# Minibinder design against a Mesorhizobium HEPN domain protein

Target, the pEK499-p136 HEPN domain-containing protein: MRDLMATVGELLLLWGFLETTIRKRLAAIHAAEGKPPTKTPVLARWLHVEAERGDPRLAQLFADIEEVATLRNCLAHGLSSASANPWRGEEAAVVCLMHDGSRRRFTIGEMQDAKDHLHVITNRVHDLGV

Starting minibinder, 78 residues: QYFYMNFEGLEVTEEMLEEMLEELEYLAEKYDNDDIKFSYEFFKSFYYAMKEYDLDNEGAKKFLALVYAYAKYKAKQQ

The predicted pose of the binder on its target:
């Protein structure tokens, strides 16, 4: 149970850090172009702005972000249940209600993989530079 | 001995989270149990981070309720 709690908590926190990083990048781009900040959702606005700039690295980065965003959005908006087996730690899981009404189970291993991927994604966003 | 929590129909308010945090502090002082102490420190740290990093959403509040329920489950085994 500790590992499940730590994994879910870190996923949610790392997503918050990623959004902050993206928000800072948008602010820098808008400042450089003399444009005011926007109120639209951070990821959707960033996709629009960077698509106009035509950087091919961003297509791959957006695909990777969207893959992790599915799990994070399920945790943030669809968390339905959680369970753990103290003798079989790998059976720890959450069940989420998906947008289409179906239920999906995410194991601790799947969430740990998404967490690790989110670390890589955040570093790639930082590496885009100014 | 399996731990299970269902969040369907659960609404977690900030007032409930503050009450949970107070009870967790009490339980962590009362019981010499690493799982309860971990749950208290984790809940406290995440609750404060939730306000700083714009994590104040339904899933984050339910997640804190999970941490609280686990600590209560461990306390009942004492």
């Amino acid at each position: 149970m500790r590992d499940l709690m730590a994994t879910v908590g870190e996923l949610l926190l790392l997503w918050g850090f990623l959004e902050t990083t993206i928000r800072k990048r948008l602010a820098a781009i808008h400042a450089a172009e003399g444009k005011p900040p926007t109120k639209t959702p951070v990821l959707a606005r960033w996709l629009h702005v960077e698509a106009e700039r035509g950087d091919p690295r961003l297509a791959q980065l957006f695909a990777d972000i969207e893959e992790v965003a599915t799990l994070r959005n399920c945790l943030a908006h669809g968390l339905s249940s959680a369970s753990a087996n103290p003798w079989r730690g790998e059976e720890a899981a959450v069940v989420c209600l998906m947008h289409d009404g179906s239920r999906r189970r995410f194991t601790i291993g799947e969430m740990q993989d998404a967490k690790d991927h989110l670390h890589v994604i955040t570093n790639r966003v930082h590496d885009l530079g100014v | 001995q399996y731990f299970y929590m269902n969040f369907e129909g659960l609404e977690v308010t900030e007032e409930m989270l503050e009450e949970m945090l107070e009870e967790l502090e009490y339980l962590a002082e009362k019981y010499d149990n690493d799982d309860i102490k971990f749950s208290y420190e984790f809940f406290k740290s995440f609750y404060y981070a939730m306000k700083e990093y714009d994590l104040d959403n339904e899933g984050a509040k339910k997640f804190l309720a999970l941490v609280y329920a686990y600590a209560k489950y461990k306390a009942k085994q004492q």

The site on the target combines a largely nonpolar helical face, including Met5, Val8, Gly9, Leu12 and Leu13, with a strand running from Ser80 to Ala84. The binder pairs its own strand with the target's and lays its two later helices across the helical face. Every structure and outcome here comes from prediction, with nothing measured. Each mutant is made from, and compared with, the parent sequence, meaning the best design so far.

## The strand pairing and the helices beside it

The first mutant combines E8M and Y70V. Binder Glu8 hydrogen-bonds to target Ser80 and forms a salt bridge with Arg103, while binder Tyr70 rests on target Met1 and Met5. The pair is predicted to weaken binding. Val70 still reaches both methionines, but Met8 only lies against Ser80. The lost polar contacts, the smaller side chain at position 70, or both may be responsible.

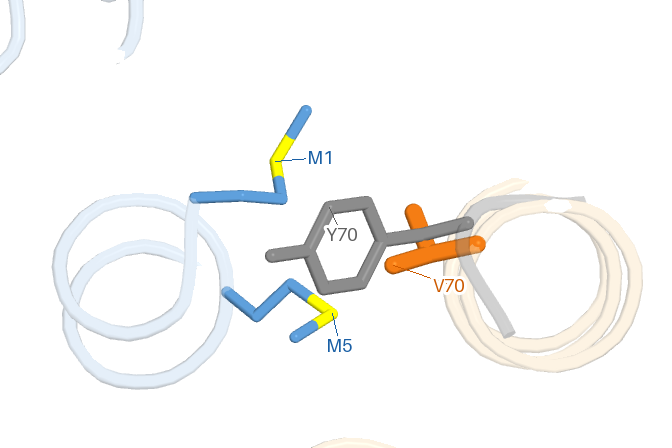
Y70V beside target Met1 and Met5, with the old side chain gray, the new one orange and target residues blue. Dashes in these pictures mark polar contacts in a single prediction; the discussion ignores those that don't recur across predictions.

F3N and F7L replace two binder rings. Phe3 touches target Met1 and pairs its backbone with Ala84; Phe7 covers target Leu79, Ser80 and Ser81 and pairs with Ser80. This mutant ranks far worse and cannot be placed reliably on the target. Asparagine is polar and a poor strand former, so it may undermine the pairing, though this mutant cannot separate the changes.

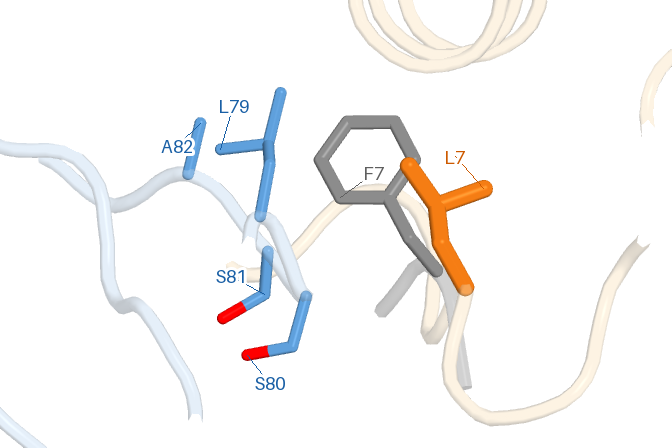
F7L with target Leu79, Ser80, Ser81 and Ala82.

N6I and A49L alter binder residues at the margin: Asn6 grazes target Ser80 and Ser81, and Ala49 just reaches target Leu13. The result is a poorer predicted binder with an uncertain binding mode. The faint original contacts do not explain why.

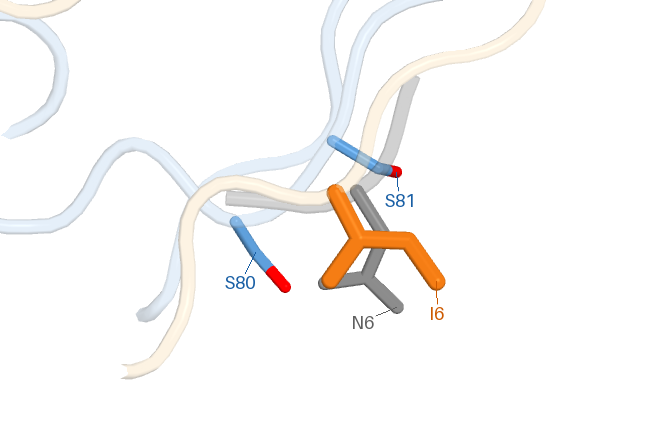
N6I near target Ser80 and Ser81.

F3S comes with F38K. Binder Phe3 sits against target Met1 and pairs with Ala84, while binder Phe38 leans from its helix onto target Arg2 and Met5. The mutant underperforms by a wide margin in silico, leaving no dependable model of the complex. Both changes remove aromatic surface, and a lysine near Arg2 could add charge repulsion.

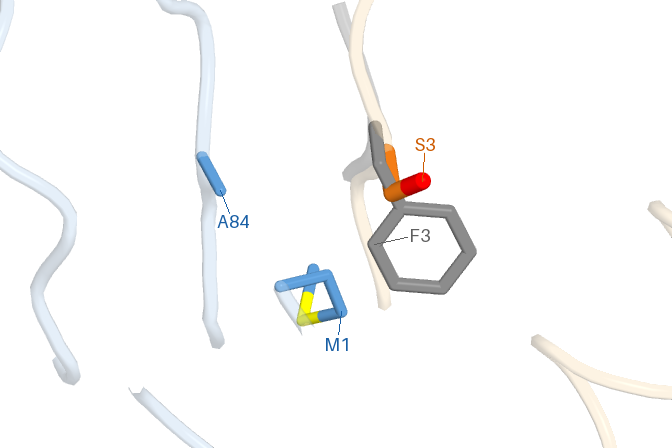
F3S with target Met1 and Ala84.

Q1N shortens the binder's first residue, which lies against target Trp87. Predicted binding is essentially unchanged, so the change is not kept. Asn1 only brushes target Pro86 and Trp87, suggesting that this terminal contact contributes little.

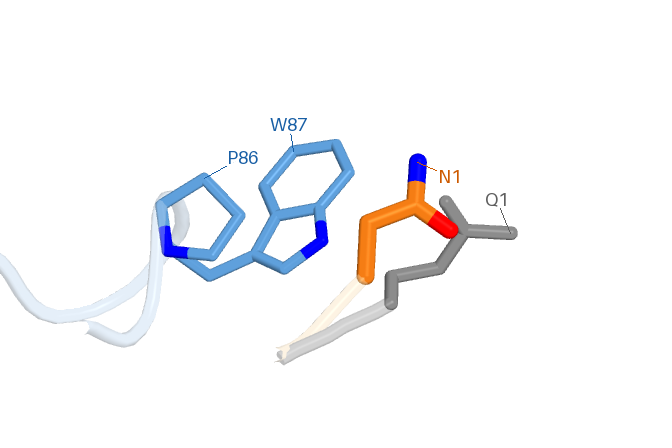
Q1N near target Pro86 and Trp87.

Y70W enlarges the binder ring that covers target Met1 and Met5. It ranks about level with the parent sequence and is set aside. Tryptophan meets the same methionines, apparently doing the same job as tyrosine.

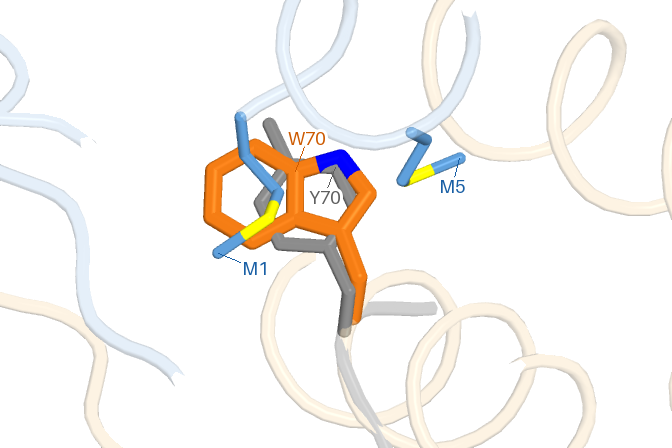
Y70W beside target Met1 and Met5.

F7L alone replaces the binder loop ring lying over target Leu79, Ser80 and Ser81. This change is predicted to strengthen binding and enters the parent sequence. Leu7 keeps contact with Leu79 and Ser80, including the backbone hydrogen bond. Binder Glu8 now bonds to Ser80 backbone to backbone, in place of its earlier hydrogen bond, and binder Lys62 bonds to the backbone of target Leu79. The smaller side chain may let the loop settle against the strand. In hindsight, F3N is the likelier cause of the earlier pair's decline.

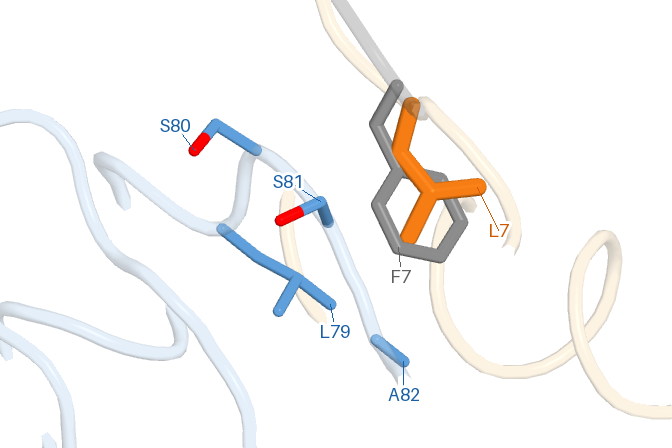
F7L against target Leu79, Ser80, Ser81 and Ala82.

## The helical face around target Met5

V67I adds a carbon to a binder side chain touching target Met5. The ranking hardly moves, and valine stays. Ile67 still meets Met5, and the contacts gained by binder Tyr53 with target Gly16 and binder Leu55 with target Leu12 bring no evident benefit.

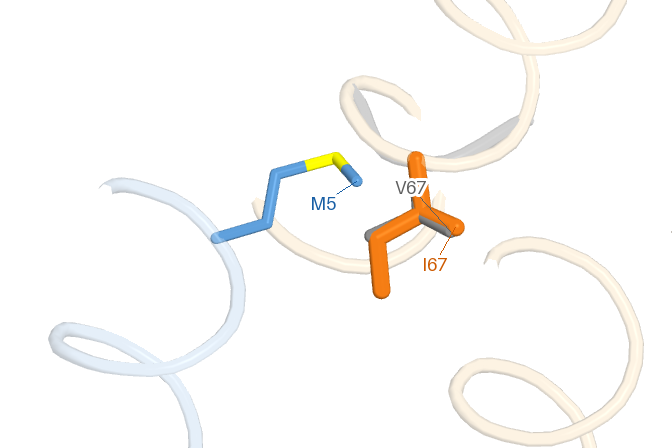
V67I next to target Met5.

The next mutant carries D35F and L66R. Binder Asp35 forms a salt bridge with target Arg2, and binder Leu66 sits near target Met1 and Ala82. It is a far poorer predicted binder, with no trustworthy placement on the target. Phenylalanine cannot keep the salt bridge, and arginine brings charge into a nonpolar spot; either could account for the drop.

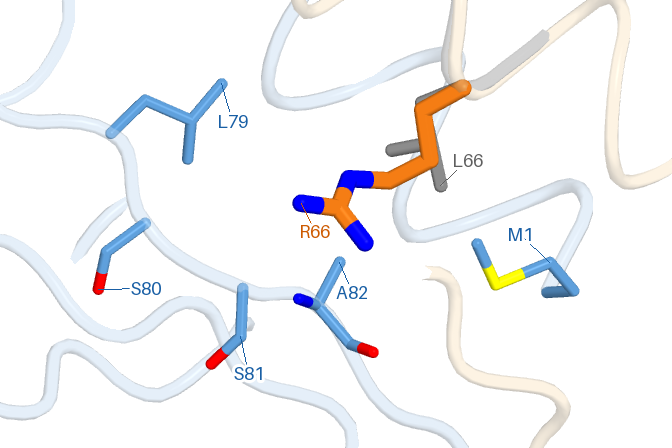
L66R overlaid on the parent sequence's pose, with target Met1, Leu79, Ser80, Ser81 and Ala82.

F38W and N57T alter binder Phe38, on target Arg2 and Met5, and binder Asn57, on target Ala76. The mutant outperforms the parent sequence in silico, and both changes are carried forward. Trp38 extends to target Ala6, while Thr57 hydrogen-bonds to the Ala76 backbone and also touches target His77. These gains plausibly outweigh losses such as the bond from binder Lys62 to target Leu79, but neither change can be credited alone.

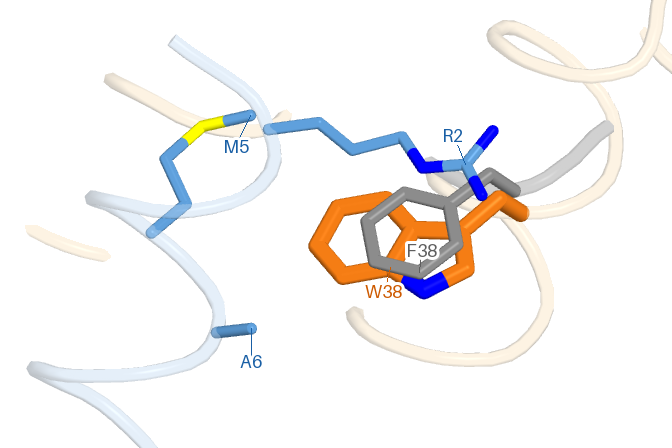
F38W with target Arg2, Met5 and Ala6.

## The rim and the helical core

Q1N returns on this parent sequence, again shortening the binder residue beside target Trp87. It makes no appreciable difference to predicted binding and is dropped. Asn1 merely skims target Ala84, Pro86 and Trp87, as might be expected of a loosely held terminus.

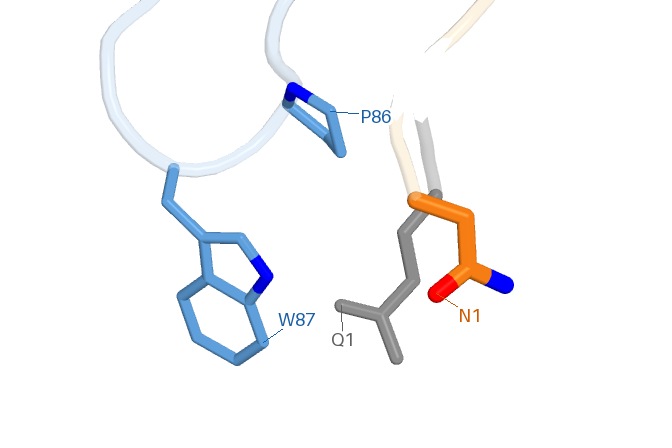
Q1N alongside target Pro86 and Trp87.

Y53M swaps a binder loop ring, resting on target Gly16 and Phe17, for a flexible chain. The two designs rank alike, so tyrosine remains. Met53 covers the same residues, and binder Phe42 gains contact with target Gly9. An aromatic ring seems unnecessary here.

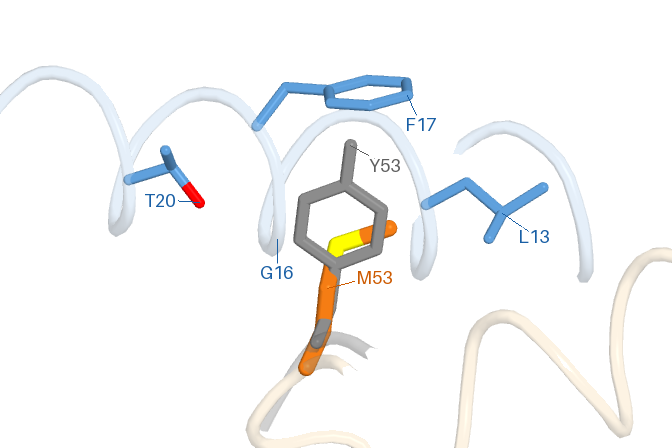
Y53M among target Leu13, Gly16, Phe17 and Thr20.

F63L and Y70W both fall in the binder's last helix, where Phe63 contacts target Met5, Val8 and Gly9, and Tyr70 contacts target Met1 and Met5. Together they give a better predicted binder, which becomes the parent sequence. Leu63 keeps Met5 and Val8, and Trp70 adds target Arg2. Binder Lys62 regains its bond to target Leu79, although binder Thr57 loses its bond to target Ala76 and binder Phe42 leaves Met5. Since Y70W was neutral on an earlier parent sequence, the gain may come from Leu63 or from the combination, perhaps by reseating the helix.

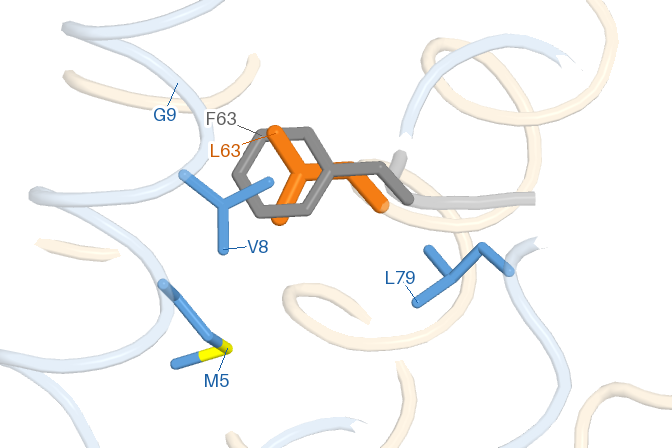
F63L facing target Met5, Val8, Gly9 and Leu79.

Y2N and E58D affect binder Tyr2, which lies on target Asn85, and binder Glu58, which scarcely reaches target Ala76 and His77. Predicted binding holds steady, and neither change is adopted. Asn2 adds a hydrogen bond to Asn85, while Asp58 stays marginal. A bond at the rim may gain little because water competes for it.

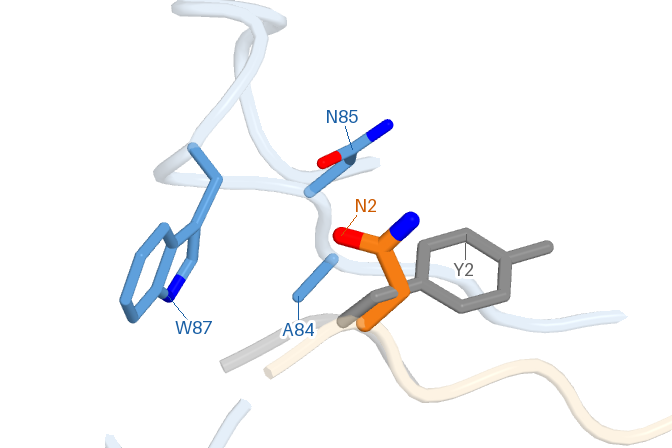
Y2N near target Ala84, Asn85 and Trp87.

N6S accompanies D35E. Binder Asn6 lightly contacts target Ser80 and Ser81, and binder Asp35 pairs with the charge of target Arg2. This mutant performs much like the parent sequence in silico and does not replace it. Ser6 remains peripheral, and Glu35 keeps the salt bridge while lying along Arg2. Binder Trp70 loses contact with Arg2, and binder Leu7 with Ser81. Either acid appears to serve at position 35.

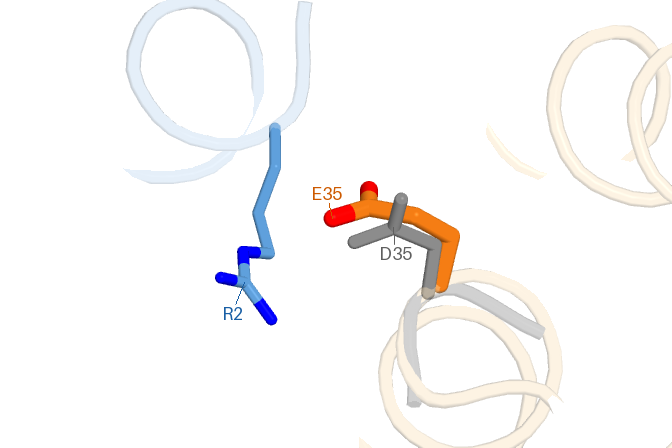
D35E beside target Arg2.

Y53N and L63Y replace binder Tyr53, against target Phe17, and binder Leu63, against target Met5 and Val8. The mutant ranks worse and is discarded. Asn53 keeps Phe17 and hydrogen-bonds to target Thr20, while Tyr63 bonds to the Met5 backbone and reaches target Gly9. However, binder Lys62 loses its hold on target Leu79, and binder Phe42 shifts from target Ala6 to Gly9. A bulky, polar-tipped ring may fit poorly at position 63, though Asn53 could share the blame.

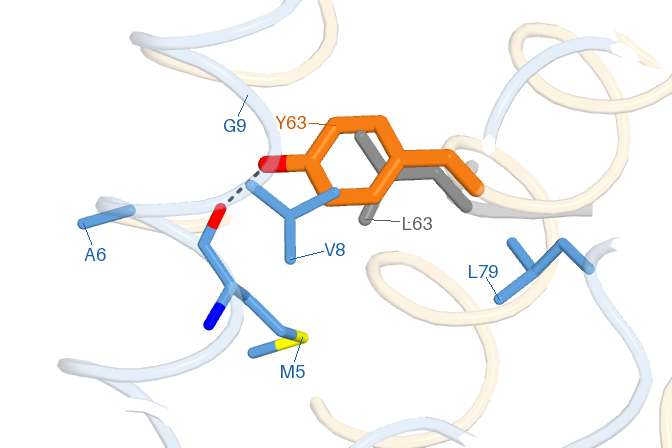
L63Y with target Met5, Ala6, Val8, Gly9 and Leu79.

## The whole interface

The best design carries F7L, F38W, N57T, F63L and Y70W. It ranks far better than the starting minibinder, and its interface is predicted with confidence.

Its sequence: QYFYMNLEGLEVTEEMLEEMLEELEYLAEKYDNDDIKWSYEFFKSFYYAMKEYDLDTEGAKKLLALVYAWAKYKAKQQ

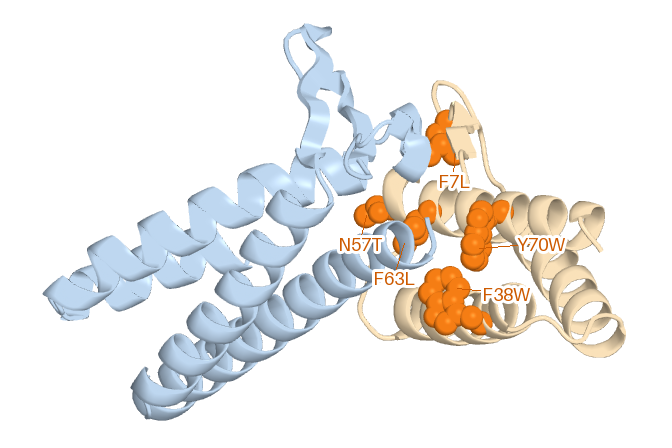
The final complex, with the target pale blue, the binder pale orange and side chains that differ from the start as orange spheres.

The predictions favor a binder whose Phe3, Met5, Leu7 and Glu8 pair through their backbones with target Ala84, Ala82 and Ser80. Leucine is preferred to phenylalanine at binder position 7, the only gain traced to a single change. Acids at binder positions 8 and 35 complement target Arg103 and Arg2.

On the helical face, the favored design surrounds target Met5 with binder Trp38, Leu63, Leu66, Val67 and Trp70, combining large rings at 38 and 70 with a smaller aliphatic side chain at 63. Binder Phe46 and Leu55 cover target Leu12 and Leu13, though neither is varied here, and binder Thr57 and Lys62 meet target Ala76 and Leu79. The changes tried at binder positions 1, 2 and 58 matter little.

On the evidence of paired changes, the predictions disfavor small polar residues at binder position 3, positive charge at 38 or 66, tyrosine at 63 and loss of either salt bridge. Extra hydrogen bonds do not by themselves ensure better predicted binding.